An arginine on a helix of the target, a DUF3489 domain-containing protein, met two loops of the starting nanobody at once. Around it lay an aspartate, a hydrophobic patch and a long target loop. All structures and binding effects described here were computed, not measured.

Target sequence: MGKKPTKPTKPRIVRRSAPRAAKKVPALQSKTTKQDQVLALLRRQDGASIDEIVAATDWQPHSARGFLSGAVKKRLGIDVISEKGEDGIRRYHVAALKS

Starting nanobody: QVQLQESGGGLVQAGGSLRLSCAASGTIVLILQSGWYRQAPGKEREFVATISVSGRTNYADSVKGRFTISRDNAKNTVYLQMNSLKPEDTAVYYCAVPTQKGYLSRDTEVYWGQGTQVTVSS

Numbering runs sequentially along each chain, without an antibody scheme, and residues are the binder's unless marked as the target's. That arginine, target R43, met L30 and L32 of CDR1 and Q100 of CDR3, while CDR2 hydrogen-bonded to target D36. The starting design served as the first lead.

## Variant 1

Swapping L to A at position 30, L to K at 32 and Q to Y at 33 was expected to weaken the complex greatly. No reliable pose emerged. Alanine probably left target I78, V94 and L97 poorly covered, while lysine would have brought positive charge beside target R43.

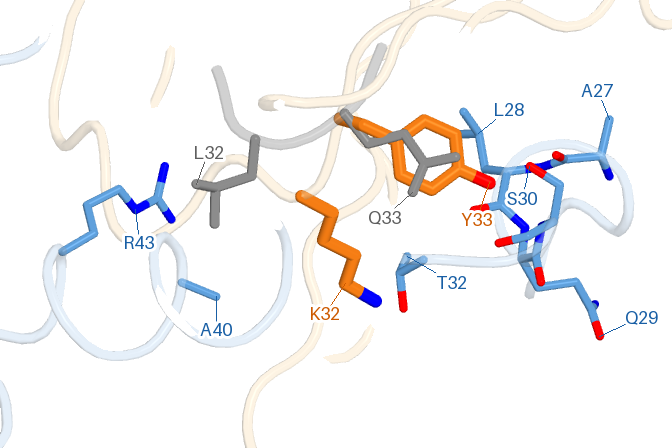
Q to Y at 33 and L to K at 32 are overlaid on the earlier pose near target L28, S30 and R43, with old side chains gray, new ones orange and target residues blue. Here and below, any dashes link polar atoms that lie close in one sampled model; only those that persist from model to model count as bonds in the text.

## Variant 2

The change was G to W at position 35 with S to Y at 54, and the predicted hold was looser. S54 had hydrogen-bonded to target D36, and G35 had grazed target L28. The variant could not be placed confidently; perhaps these small residues left no room for rings.

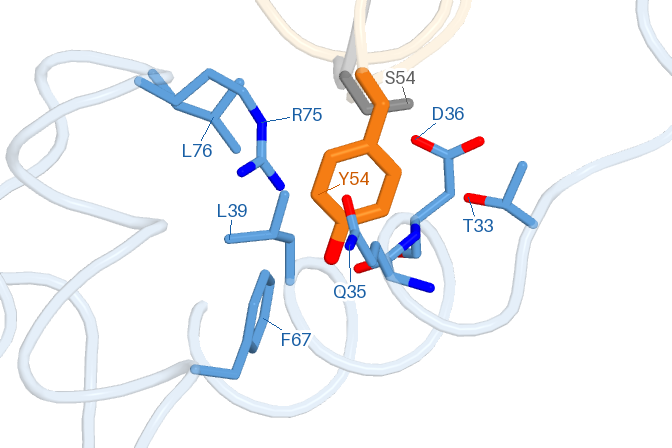
S to Y at 54 is overlaid on the earlier pose near target T33, Q35 and D36.

## Variant 3

With S to T at position 52 and R to S at 56, modelled recognition improved greatly, and this variant became the current lead. T52 kept the hydrogen bond to target D36 and added packing, as its extra methyl group allows. S56 gave up arginine's packing against target T33.

The pose shifted: V29 settled against target R43, and T50 and S54 gained hydrogen bonds to target S30 and T33, respectively. Q100 lost its bond to target R43, and Y103 left target A40. Neither swap was tested alone.

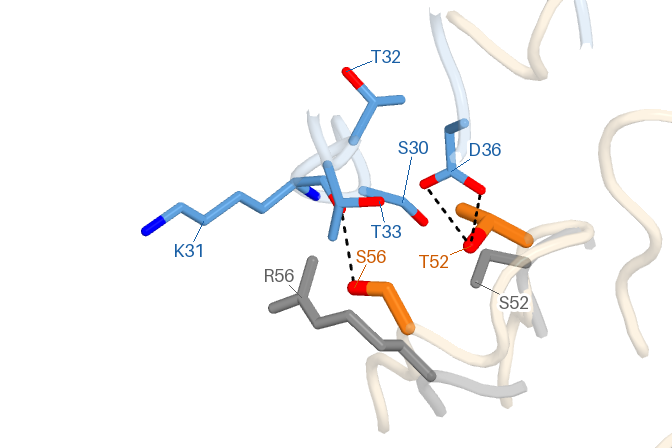
S to T at 52 and R to S at 56 appear with target K31, T33 and D36.

## Variant 4

With G to E at position 26 and R to Y at 106, affinity was predicted to fall sharply. G26 had made no steady contact and R106 had only brushed target K24 and V25. With no dependable new pose, the contacts left this loss unexplained.

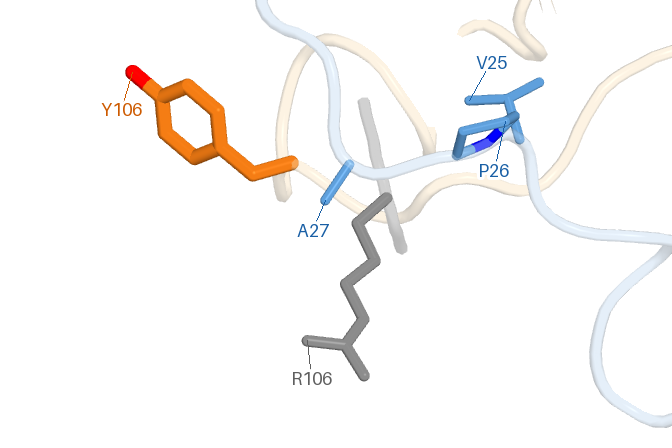
R to Y at 106 is overlaid on the earlier pose near target V25, P26 and A27.

## Variant 5

Swapping V to F at position 29 and T to S at 52 was expected to leave the complex about unchanged, so the lead stayed. F29 only skimmed target R43, where valine had packed. S52 lost the packing against target D36 but kept the hydrogen bond, suggesting that the hydroxyl mattered more than the methyl.

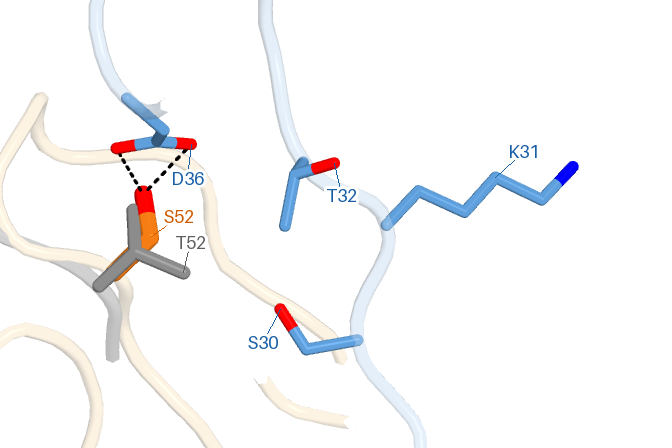
T to S at 52 appears with target S30 and D36.

## Variant 6

The swaps were I to V at position 28, S to H at 54 and G to Q at 102; the computed hold was far looser. Only S54 had been closely engaged, bonding to target T33 and D36. Histidine may have been too bulky there, though the pose was uncertain.

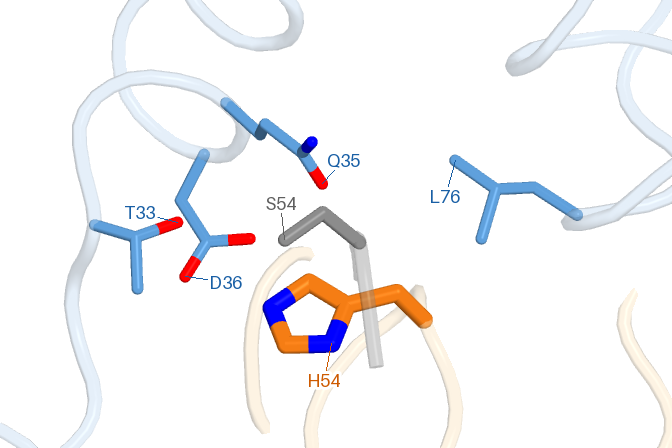
S to H at 54 appears with target T33, Q35 and D36.

## Variant 7

In the variant with K to L at position 101, R to P at 106 and D to G at 107, predicted recognition was poorer. P106 gained packing against target A27, but position 101 left target R43, and glycine removed the salt bridge to target K24. The losses plausibly outweighed the gain.

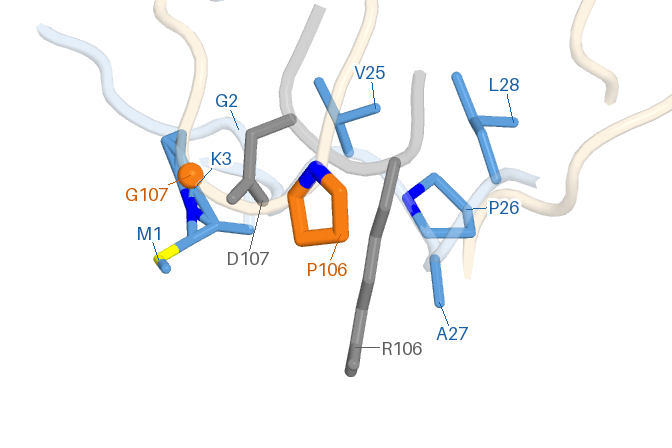
R to P at 106 and D to G at 107 appear with target V25, P26 and A27.

## Variant 8

Given I to F at position 28 and L to F at 30, modelled affinity fell. F28 lost isoleucine's light touch on target A96 and L97. F30 kept leucine's contacts and added packing against target L39 and R43, but V53 and S54 lost packing on the target helix. The larger ring may have displaced CDR2.

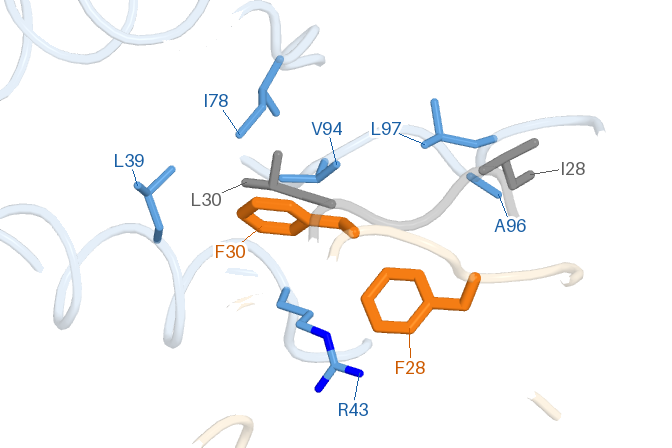
L to F at 30 and I to F at 28 appear with target L39, R43, I78 and L97.

## Variant 9

Swapping L to Y at position 30 and T to D at 108 was expected to weaken the complex severely. No trustworthy pose resulted. T108 had been peripheral, whereas L30 had rested against target I78 and V94, a nonpolar surface that probably suited tyrosine's hydroxyl poorly.

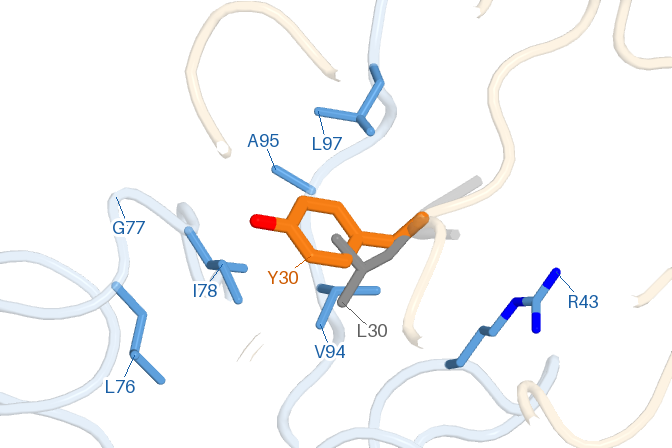
L to Y at 30 appears with target R43, I78 and V94.

## Variant 10

The change was T to K at position 52 with T to P at 108, and the predicted hold was much looser. The pose was unresolved. Lysine removed the short hydroxyl side chain that had bonded to target D36, and proline may have distorted CDR3.

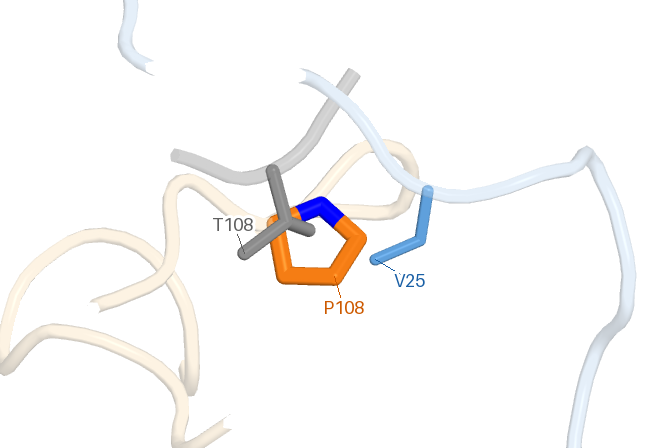
T to P at 108 is overlaid on the earlier pose near target V25.

## Variant 11

With T to K at position 52 and V to I at 53, computed recognition was far poorer, again without a reliable pose. V53 had packed against target D36 and L39. Lysine beside an aspartate looks attractive, but both K52 variants fared badly, suggesting that fit outweighed charge.

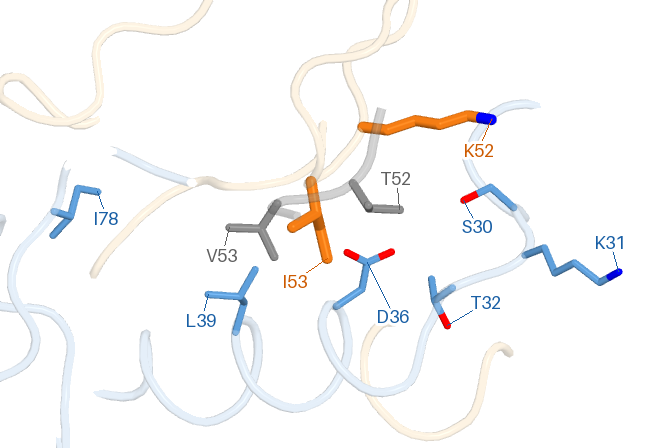
T to K at 52 and V to I at 53 appear with target D36 and L39.

## Variant 12

For a binder carrying S to N at position 54, K to E at 101 and T to S at 108, predicted affinity dropped steeply. No pose was convincing. Asparagine may have disrupted serine's bonds to target T33 and D36, while glutamate, despite its complementary charge, replaced a lysine that had packed against target R43.

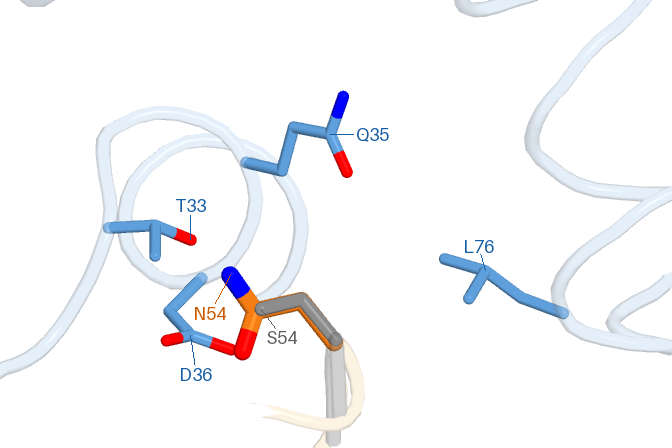
S to N at 54 is overlaid on the earlier pose near target T33 and D36.

## Variant 13

Swapping T to S at position 27, V to I at 29 and K to A at 101 was expected to weaken the complex greatly. S27 grazed target S99, and I29 still packed against target R43, but A101 hardly reached that arginine. Losing lysine's long chain may have contributed, though the contacts scarcely explained so large a drop.

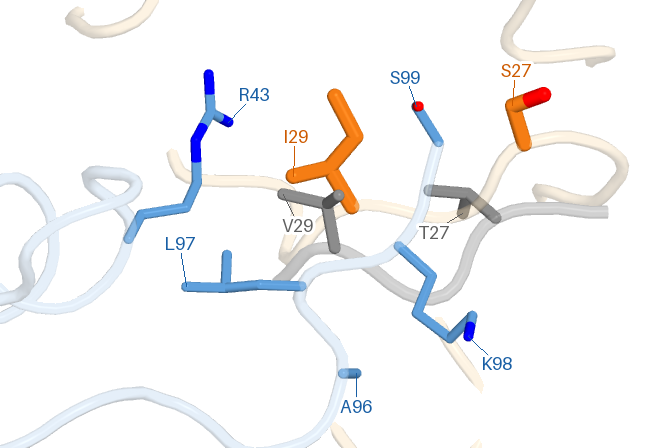
V to I at 29 and T to S at 27 appear with target R43 and S99.

## Variant 14

The swaps were Q to L at position 33, Y to T at 103 and R to P at 106; the predicted hold was tighter, making this the current lead. L33 traded a hydrogen bond to target S30 for packing against target L28, and P106 lay against target A27. T103 lost tyrosine's contacts with target T32 and D36, but L104 took up the former. Y37 and T50 gained hydrogen bonds to the target loop's backbone.

Nonpolar side chains seemed to suit this stretch of loop. No single swap could be credited, however, and P106 had also appeared in the poorer variant 7.

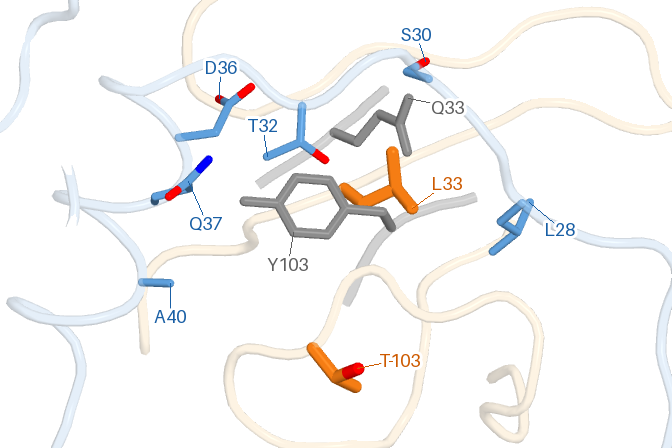
Q to L at 33 and Y to T at 103 appear with target L28, S30, T32 and D36.

## Variant 15

In the variant with I to S at position 51, P to M at 106 and E to Q at 109, modelled recognition was poorer than in the new lead. Positions 51 and 109 had made only glancing contacts. M106 lost the packing against target A27, the pose shifted, and the newly gained bonds from Y37 and T50 disappeared, probably loosening the target loop.

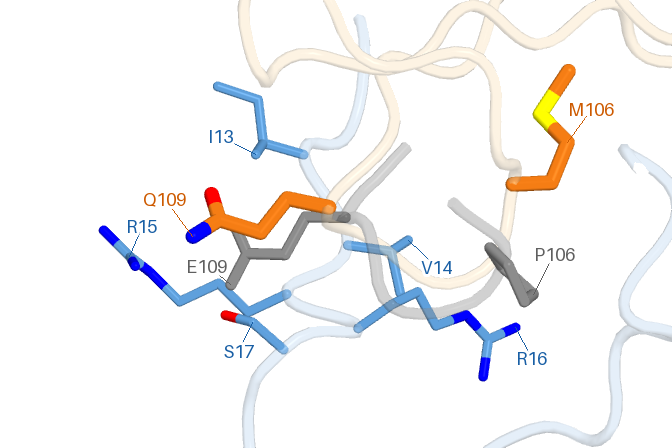
P to M at 106 and E to Q at 109 appear with target I13 and R15, the old binder overlaid on the new pose.

## Variant 16

With V to S at position 29 and D to R at 107, affinity was predicted to fall sharply. Position 107 had no steady contact before or after. S29 lost valine's packing against target R43, and in the shifted pose V110 lost its backbone bond to target A22. A regained bond from Q100 to target R43 apparently did not compensate.

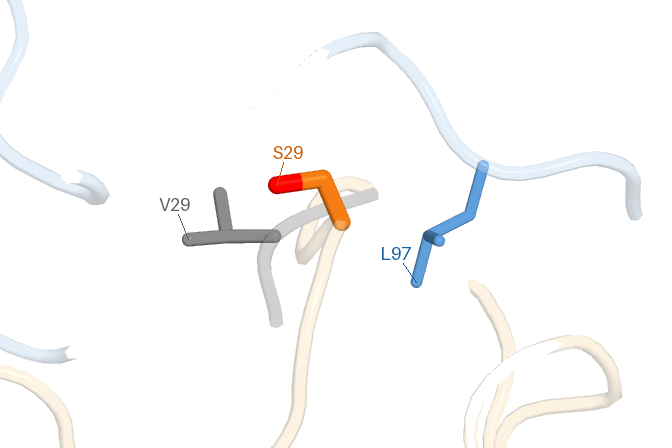
V to S at 29 appears with target L97, the old binder overlaid on the new pose.

## Variant 17

Swapping I to V at position 28, L to F at 32 and P to R at 98 was expected to leave the complex far weaker. All three had supplied packing: I28 against target L97 and K98, L32 against target A40 and R43, and P98 against target L28. Added bulk and charge were plausible causes, but no dependable pose could separate them.

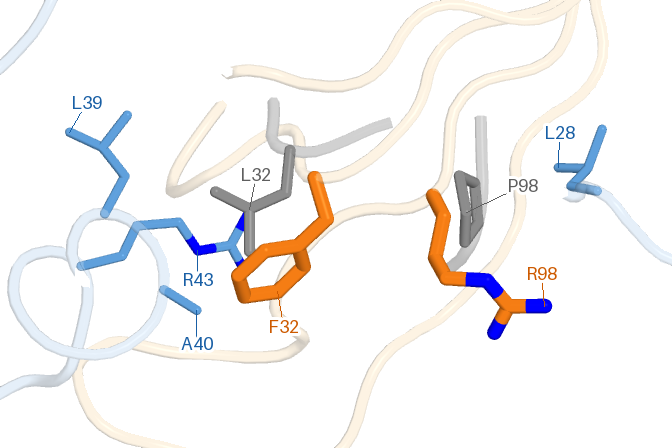
L to F at 32 and P to R at 98 are overlaid on the earlier pose near target L28, A40 and R43.

## Variant 18

The changes were L to F at position 32, S to R at 56 and V to I at 110; the computed hold was much looser. F32 additionally reached target D36, but the pose shifted. R56 packed against target K31 and T33 without serine's hydrogen bond to the target backbone, and I110 lost both the bond to target A22 and firm packing against target L28. The larger side chains may have pushed the binder out of position.

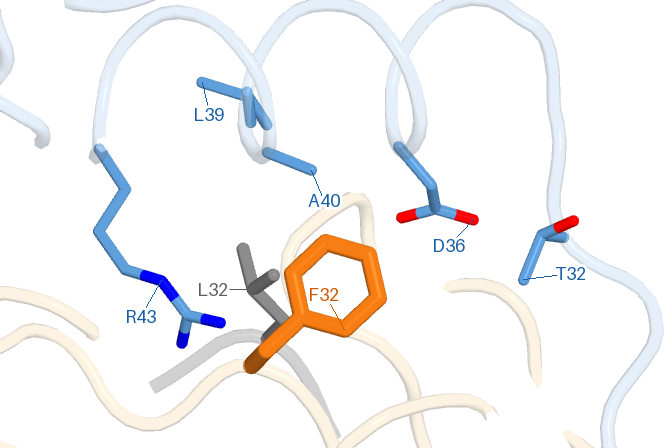
L to F at 32 appears with target D36, A40 and R43.

## Variant 19

With L to P at position 30 and L to W at 32, predicted recognition was far poorer, and the pose was uncertain. Proline lacks an amide hydrogen and restricts the backbone, so it may have broken the bond to target R43. Tryptophan probably crowded target A40.

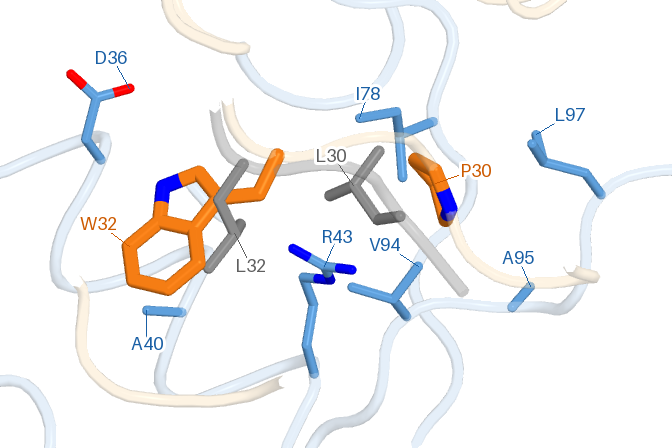
L to P at 30 and L to W at 32 appear with target A40, R43, I78 and V94.

## What the target favored

Variant 14 was the best design, predicted to bind far better than the start, with moderate confidence in its interface. It carried Q to L at position 33, S to T at 52, R to S at 56, Y to T at 103 and R to P at 106.

Final sequence: QVQLQESGGGLVQAGGSLRLSCAASGTIVLILLSGWYRQAPGKEREFVATITVSGSTNYADSVKGRFTISRDNAKNTVYLQMNSLKPEDTAVYYCAVPTQKGTLSPDTEVYWGQGTQVTVSS

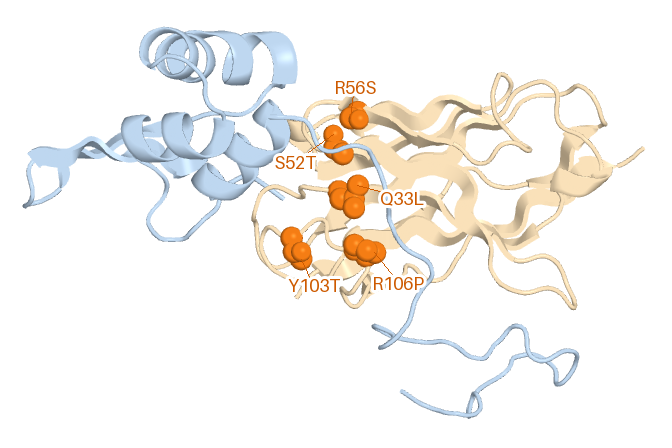
The whole final complex shows the target in pale blue and the binder in pale orange, with side chains that differ from the start as orange spheres.

The predictions favored three contact regions. In CDR1, medium-sized aliphatic residues, V29, L30 and L32, surrounded target R43, with L30 also covering target I78, V94 and L97. In CDR2, small hydroxyl side chains, threonine or serine at 52 and serine at 54, bonded to target D36 on either side of V53. Along the target loop, nonpolar L33, P98, P106 and V110 covered target A27 and L28, while Y37, T50, S56 and V110 bonded to its backbone.

The predictions disfavored variants with aromatic rings at 30 or 32, lysine at 52, or larger replacements for S54. Those swaps always came with others, so their individual costs remained inferences. Overall, the models preferred compact side chains that preserved the hydrogen bonds over added bulk or seemingly complementary charge.